Target, an exonuclease domain-containing protein from Acinetobacter: MDMQIGLIFDTETNKLHGEIIEAAVLEVFILDGELRLLNAGHVFGRYKPSESICLGAMATHHIIDEDLENCPPASSFRFPSDLDTTYLIGHNIDYDIDAVKKTDYILPEKFHAICTLAMARRLWPTLETHTLSALAYHISHDRDATREHLKDAHSAITDCYTTFDLLKVIVEQQNIQTMDELAKFAESCRYPTHIFFGDFKGCAISDMETDDLVYLFAKTKDKFLKSSLENELEHRQQEHMFNSDQESLPF

Starting nanobody binder, numbered sequentially along the chain: EVQLVESGGGVVQPGRSLRLSCAASGFTYNWLLWSWVRQAPGKGLEWIGDIFPFGSTSYNPSLKSLVTISRDDSTNTLYLQMNSLRAEDTAIYYCAKVVYEGGQVIELWGKGTLVTVSS

A model of the two together, with the target as the first chain:
């Protein structure tokens, strides 16, 4: 039986968009519409960055340079050859993939980046925030237990387990049966239906005024948001052309 | 020091129900996974199910209709409810807990409790 294994992957870095200083993975699969854990987890360990940990990163994950003194260099990070990187899963997984690209390890070209942040934004577009910790409370059946678990938020392995629980809810609610189905759904979610920042936060793109869409299209650097805005603007232009009764619409 | 102690085992008639408990002492706040596992006489370990911190569960498909895992945070106790017990459910039942402590992932096991299903 062909069992598709996904890798829930999380890293901590020495600074925003920095080098990997801690990493972990969980191996998961989908059986009968349920996300299942293959093993308890693989902690790659900790790594010494080429630059010291910045104060903001330190305040988030509480790793200090002294912890990393005798660790292998960040550039030496790699996925073991027995781990299949075809399905890489994480909360804002592109951040972790970009961190891997700063190492000597070369990811195979053919993989699926499965982002739980993008999926959560699609499924719960009006939540106040979509941080992993906030989503943990959103899905929680027991907020006291969630609070206890989150005391170690921002450790790589703890965040992998939190992502697993989030993904388990998503897989069940969307009735997803395979990793390929999950990857297809996740890809569609990369193209937002709502605005998640700024003055238009929470607005459905389909409900926004055209002038506001043009404004956001000009301002955003996010390629997926830019694509969603462009697609809506094109739809409105085509709908205008097809619905026009005027013989010489363009004067 | 963290300890897991199972209780609630004993002799029970076929068709009856039984609830096992696993009390955790020396508690850490950072648990990742809490599980029930059993071992029938002369056989290997058989996974029963897991509970995760946020309340979701996963079960062995062959046992899914017969068992329920739950927990009580106020007493730091994990429960296994077993229904319609059969002779093949005779086993030593273990609880296991995966915790993150001191930068390490640690597996903790209880000593087990014996359940005998006998007419």

Every structure and binding outcome here comes from computed predictions of the interface rather than from measurement.

What does the binder replacement L33->R do, given that this CDR1 leucine only grazes target L37?

Prediction: The variant is superior by the score and becomes the reference, the design on which further replacements are made. R33 rests against target L37, probably thanks to its longer reach. Binder F54 and V105 also gain contacts, while N30 loses some packing.

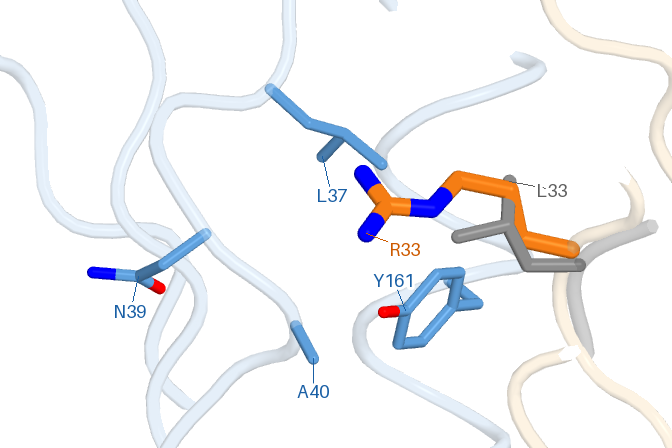
L33->R near target L37 and Y161, with the old side chain gray, the new one orange and target residues blue. In every panel, a dashed line is a polar contact in that particular model; the discussion ignores those that don't recur across predictions.

How does F52->N/G55->A/Y100->T fare? Binder F52 lies against target L37, Y161, F164 and D165, G55 skims target H141, and Y100 meets target S155 and I157.

Prediction: It is expected to enhance affinity and becomes the reference. N52 hydrogen-bonds to target D165, A55 packs against target H141, and T100 makes only glancing contact. Binder R33 now reaches target Y161 and F164, perhaps compensating for the missing ring. Binder S56 and T57 lose hydrogen bonds.

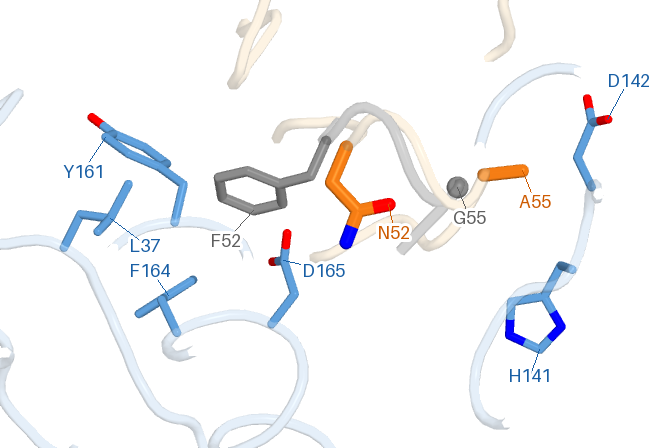
F52->N/G55->A with target H141, Y161, F164 and D165.

What follows from Y29->R/N52->F/F54->L/V105->L? Binder Y29 has no steady partner, and N52 bonds to target D165. Binder F54 sits among target residues including A136, T146 and H149, while V105 covers target A40, V43 and I157.

Prediction: The set is predicted to stabilize the complex and is carried forward as the reference. F52 reclaims target Y161 and F164 from binder R33, which also loses a salt bridge to target D165, and the hydrogen bonds of binder S56 and T57 return. L54 keeps a backbone hydrogen bond to target H141 and reaches I139. L105 meets target G41, V43 and I157, while R29 stays peripheral. Better hydrophobic fit is plausible, but no replacement can be credited alone.

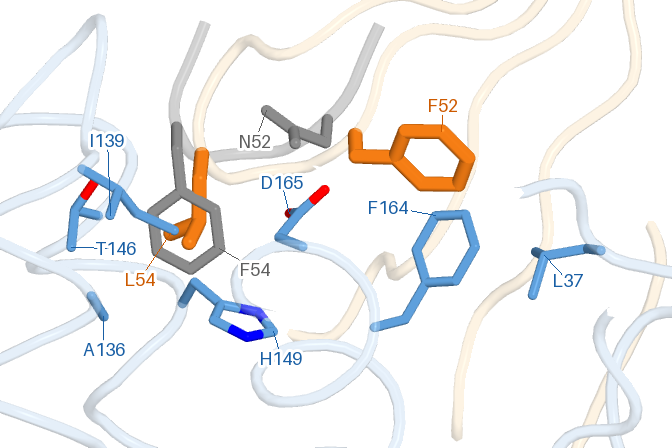
F54->L/N52->F with target L37, A136, I139, H149 and F164.

What happens with N30->G/R33->D/S58->N? Binder N30 hydrogen-bonds to target D152, R33 leans on target L37, and S58 bonds to target E34 and K168.

Prediction: The variant is inferior by the score and is dropped. G30 and D33 scarcely reach the target, although N58 bonds to target K168 and the L35 backbone. The lost CDR1 contacts may explain the decline.

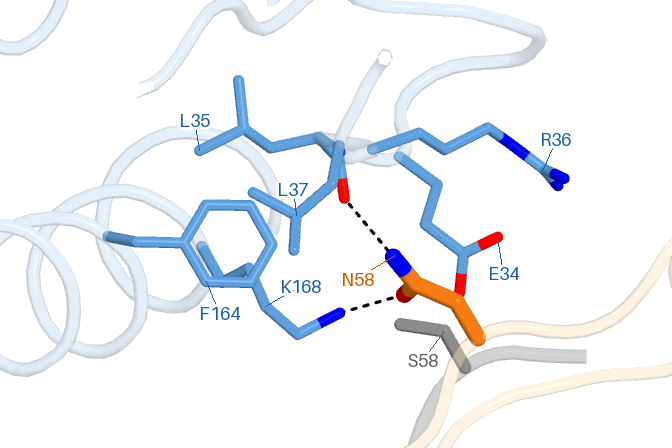
S58->N with target E34, L35 and K168.

What about R33->W/T57->I/S58->H/L105->D? Binder R33 touches target L37, the T57 backbone and S58 bond to target K168, and L105 lies on target V43 and I157.

Prediction: This is predicted to be severely damaging, so the reference stands. No reliable binding arrangement emerges, leaving the new contacts unknown. A charged aspartate probably suits the nonpolar patch poorly, though the other replacements may contribute.

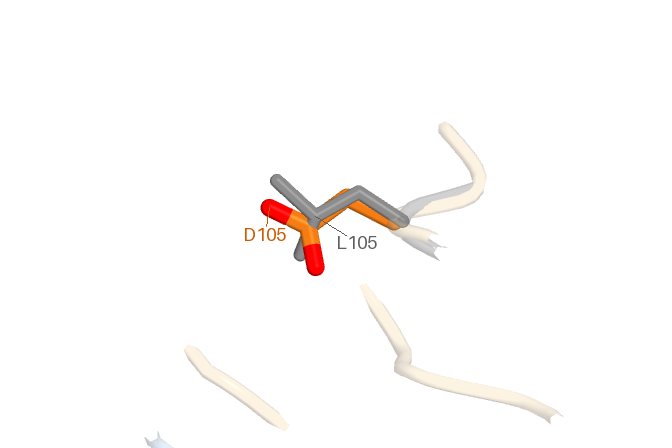
L105->D, with the reference binder overlaid on the variant.

How does F52->M/L54->K/V98->L/L105->Q compare? Binder F52 meets target Y161 and F164, L54 target A136 and I139, V98 target A40, and L105 target V43 and I157.

Prediction: It is expected to reduce affinity sharply and is not kept. The binder cannot be placed with confidence. Lysine and glutamine put polar groups where leucines covered hydrophobic surface, a likely cost.

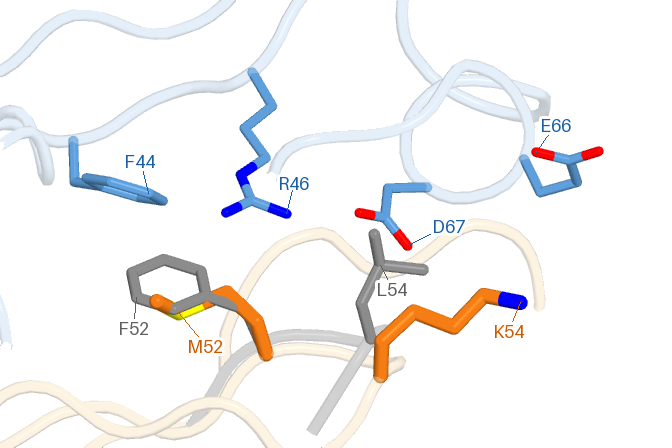
L54->K/F52->M, with the reference binder overlaid on the variant and target F44, R46, E66 and D67 drawn.

What does F52->H/L54->S/A55->H do to CDR2? Binder F52 contacts target L37, Y161 and F164, L54 nestles by target A136, I139 and H149, and A55 touches target H141.

Prediction: It is predicted to destabilize the complex greatly, and the reference remains. The model is too uncertain to assign contacts. Making this loop more polar may remove much of its hydrophobic packing.

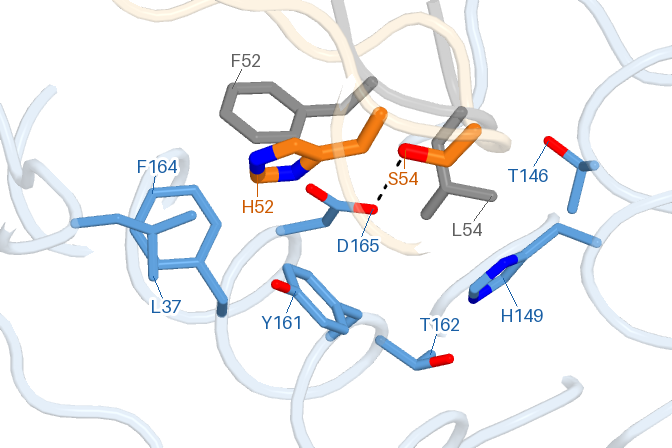
L54->S/F52->H with target L37, H149, Y161 and F164.

What is the effect of L105->I alone, where the binder's CDR3 leucine covers target G41, V43 and I157?

Prediction: It is predicted to be tolerated, with essentially no change, and the reference keeps L105. I105 holds the same partners and adds target A40, which binder E107 also reaches. The patch seems to accept either branching pattern in a nonpolar side chain of this size.

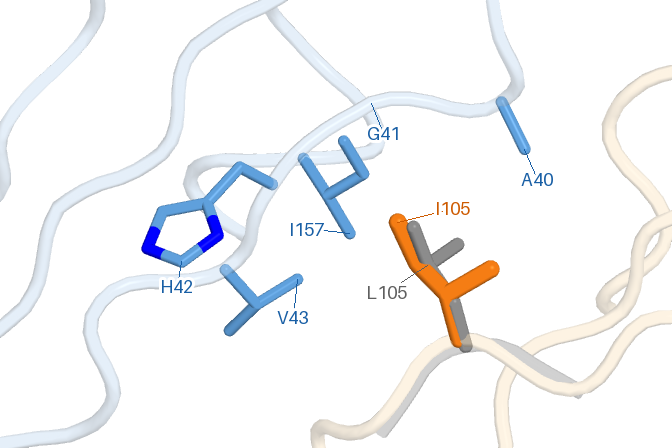
L105->I with target A40, G41, V43 and I157.

Where does F52->R/T57->V/S58->D/L105->W rank? Binder F52 rests on target L37, Y161 and F164, T57 and S58 bond to target K168, and L105 touches target V43 and I157.

Prediction: It is far inferior by the score and is set aside. R52 forms a salt bridge with target D165 but loses L37 and approaches the likewise positive K168. D58 pairs with that target lysine, and W105 packs in the leucine's place while bonding to the target A40 backbone. Charge repulsion and the hydrogen bonds lost at binder positions 56 and 57 may outweigh these gains.

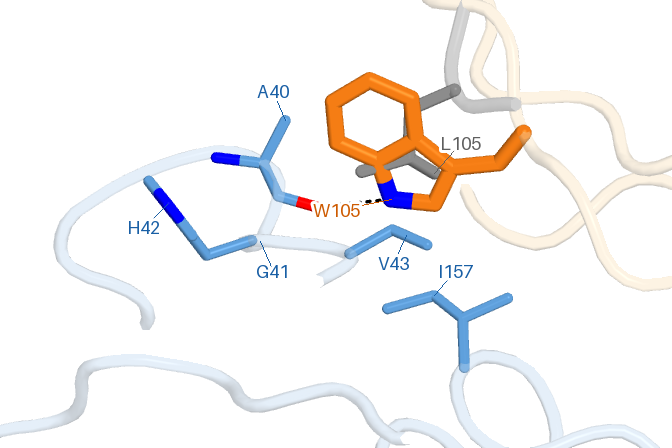
L105->W with target A40, G41, V43 and I157.

What comes of P53->I/A55->G/Q104->R/L105->V? Binder P53 touches target H149, A55 target H141, and L105 target G41, V43 and I157, while binder Q104 has no steady partner.

Prediction: It is predicted to impair binding greatly, so the reference is unchanged. I53 still meets target H149, and R104 finds no lasting contact. G55 only brushes target H141, V105 loses target G41, and binder V98 leaves target A40. These modest losses hardly explain so large a drop; removing proline might also alter the loop's shape.

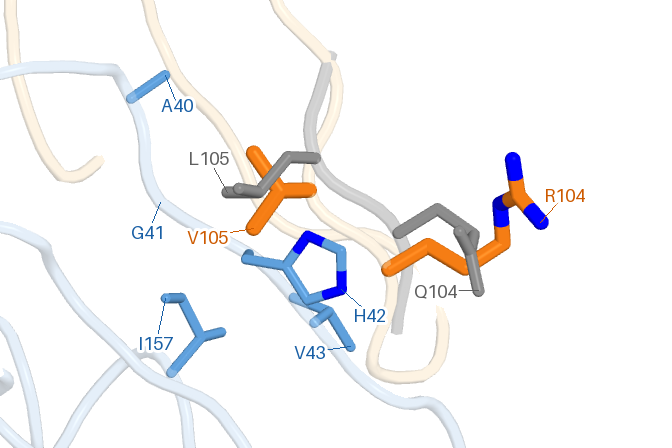
L105->V/Q104->R with target G41, V43 and I157.

How does the complex respond to L32->F/S58->T/L105->Y? Binder L32 sits against target I157 and Y161, S58 bonds to target E34 and K168, and L105 also contacts target I157.

Prediction: The variant is expected to reduce affinity substantially and is discarded. Its placement is unreliable, so the cause is uncertain, but two added rings could crowd the space around target I157.

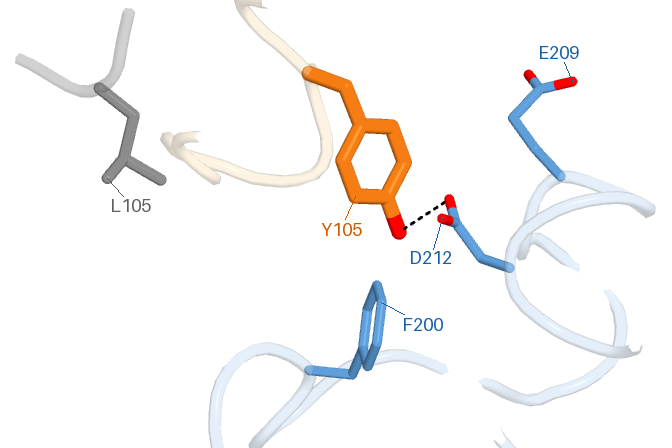
L105->Y, with the reference binder overlaid on the variant and target F200, E209 and D212 drawn.

What results from L32->T/S58->E/T100->H? Binder L32 meets target I157 and Y161, S58 links target E34 and K168, and T100 grazes target D152 and I157.

Prediction: The combination is predicted to be highly damaging and is not adopted. No trustworthy contacts can be read. T32 offers less nonpolar surface, and E58 could repel target E34.

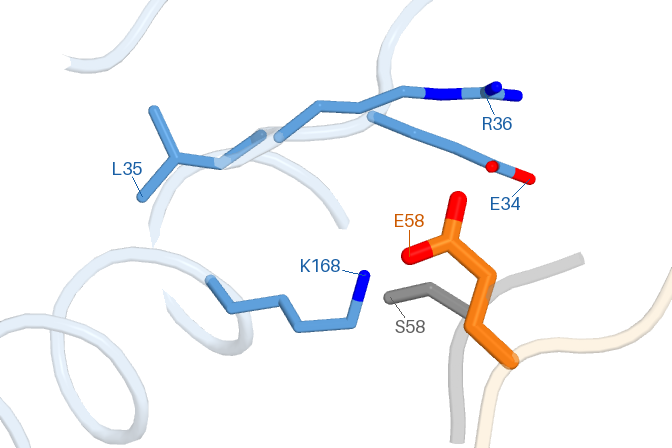
S58->E with target E34, R36 and K168.

What does G103->F change, at a binder glycine that lightly brushes target V43?

Prediction: The variant is about level by the score, and the reference retains G103. The new ring lies against target G45 and R46, suggesting that extra contact at this edge of the site adds little.

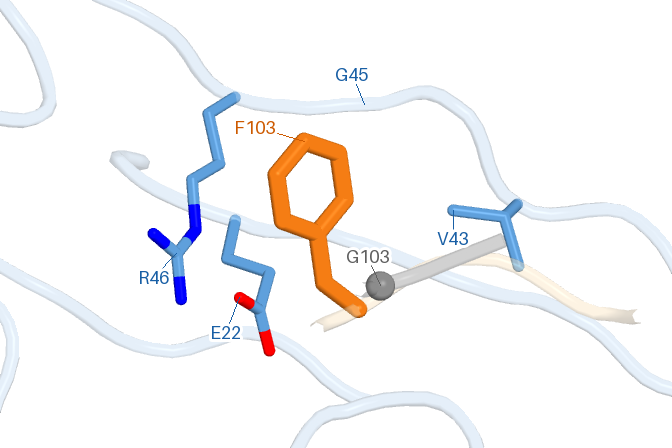
G103->F with target V43, G45 and R46.

How does N30->I/L32->P/R33->T/S58->A perform? Binder N30 bonds to target D152, L32 touches target I157 and Y161, R33 meets target L37, and S58 bonds to target E34 and K168.

Prediction: It is predicted to destabilize the complex severely, leaving the reference in place. No dependable bound structure is obtained. The I30 and A58 side chains cannot hydrogen-bond, and proline may distort CDR1, so several causes are possible.

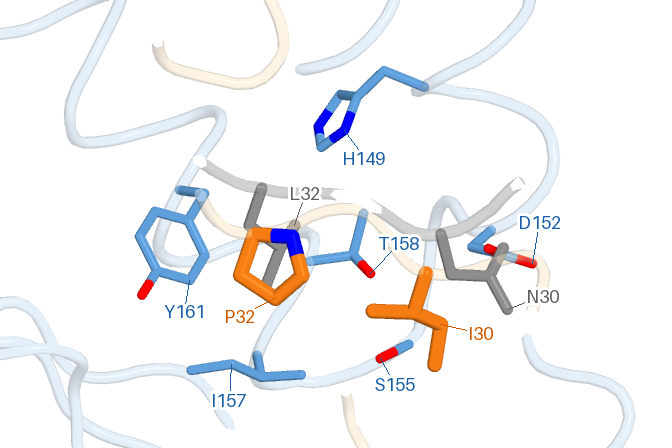
N30->I/L32->P with target D152, I157 and Y161.

What happens under R33->L/A55->G/L105->I? Binder R33 contacts target L37, A55 target H141, and L105 target G41, V43 and I157.

Prediction: It is expected to leave affinity about unchanged, and the reference stays. L33 and G55 make only faint contact, I105 keeps the leucine's partners, and binder F52 gains target D165. R33 and A55 thus appear dispensable in this setting, despite the earlier gain from L33->R.

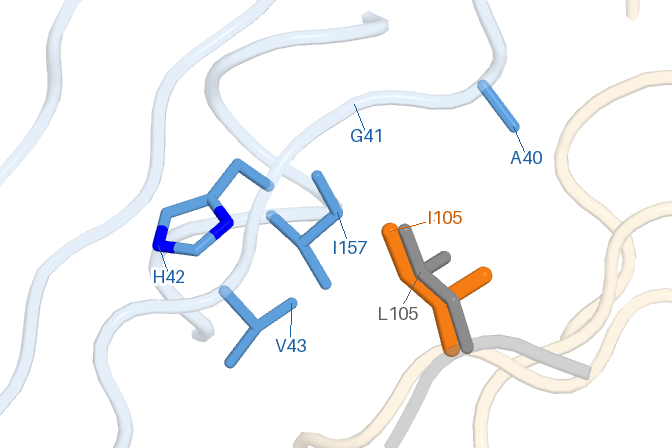
L105->I with target G41, V43 and I157.

What is the outcome of N30->S/P53->A/L54->K/S58->T? Binder N30 bonds to target D152, P53 rests on target H149, L54 meets target A136 and I139, and S58 bonds to target E34 and K168.

Prediction: It is predicted to impair binding severely and is not retained. The binder's position is unresolved. Burying a charge at position 54 may be costly, as both variants with K54 fare badly, though neither isolates it.

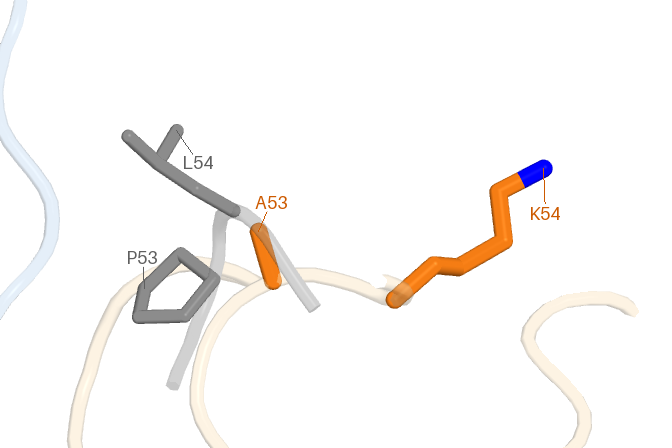
L54->K/P53->A, with the reference binder overlaid on the variant.

The best design overall is the third variant, far superior to the start by the score and modelled with a confident interface. It carries Y29->R/L33->R/F54->L/G55->A/Y100->T/V105->L.

Its sequence: EVQLVESGGGVVQPGRSLRLSCAASGFTRNWLRWSWVRQAPGKGLEWIGDIFPLASTSYNPSLKSLVTISRDDSTNTLYLQMNSLRAEDTAIYYCAKVVTEGGQLIELWGKGTLVTVSS

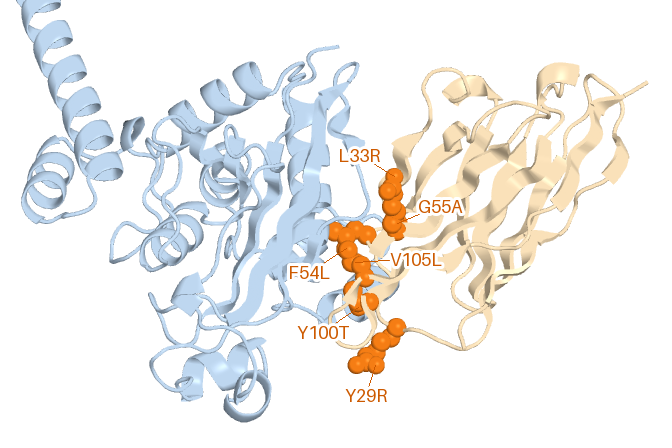
The whole final complex, target pale blue and binder pale orange, with side chains that differ from the start as orange spheres.

The predictions favor a binder with hydrophobic anchors: F52 against target L37, Y161 and F164; L54 beside target A136, I139 and H149, with its backbone bonded to target H141; L32 on target I157 and Y161; and leucine or isoleucine at 105 over target G41, V43 and I157. Around these they favor small, neutral hydrogen-bonding side chains, with binder N30 facing target D152, S56 facing target D165, and S58 between target E34 and K168. Binder P53 is worth keeping against target H149, while the benefit of binder R33 seems to depend on context.

The predictions argue against charged or polar side chains at binder positions 54 and 105, large rings at 32 and 105, and replacing S58. These cautions come from combined replacements, so each is an inference about its position.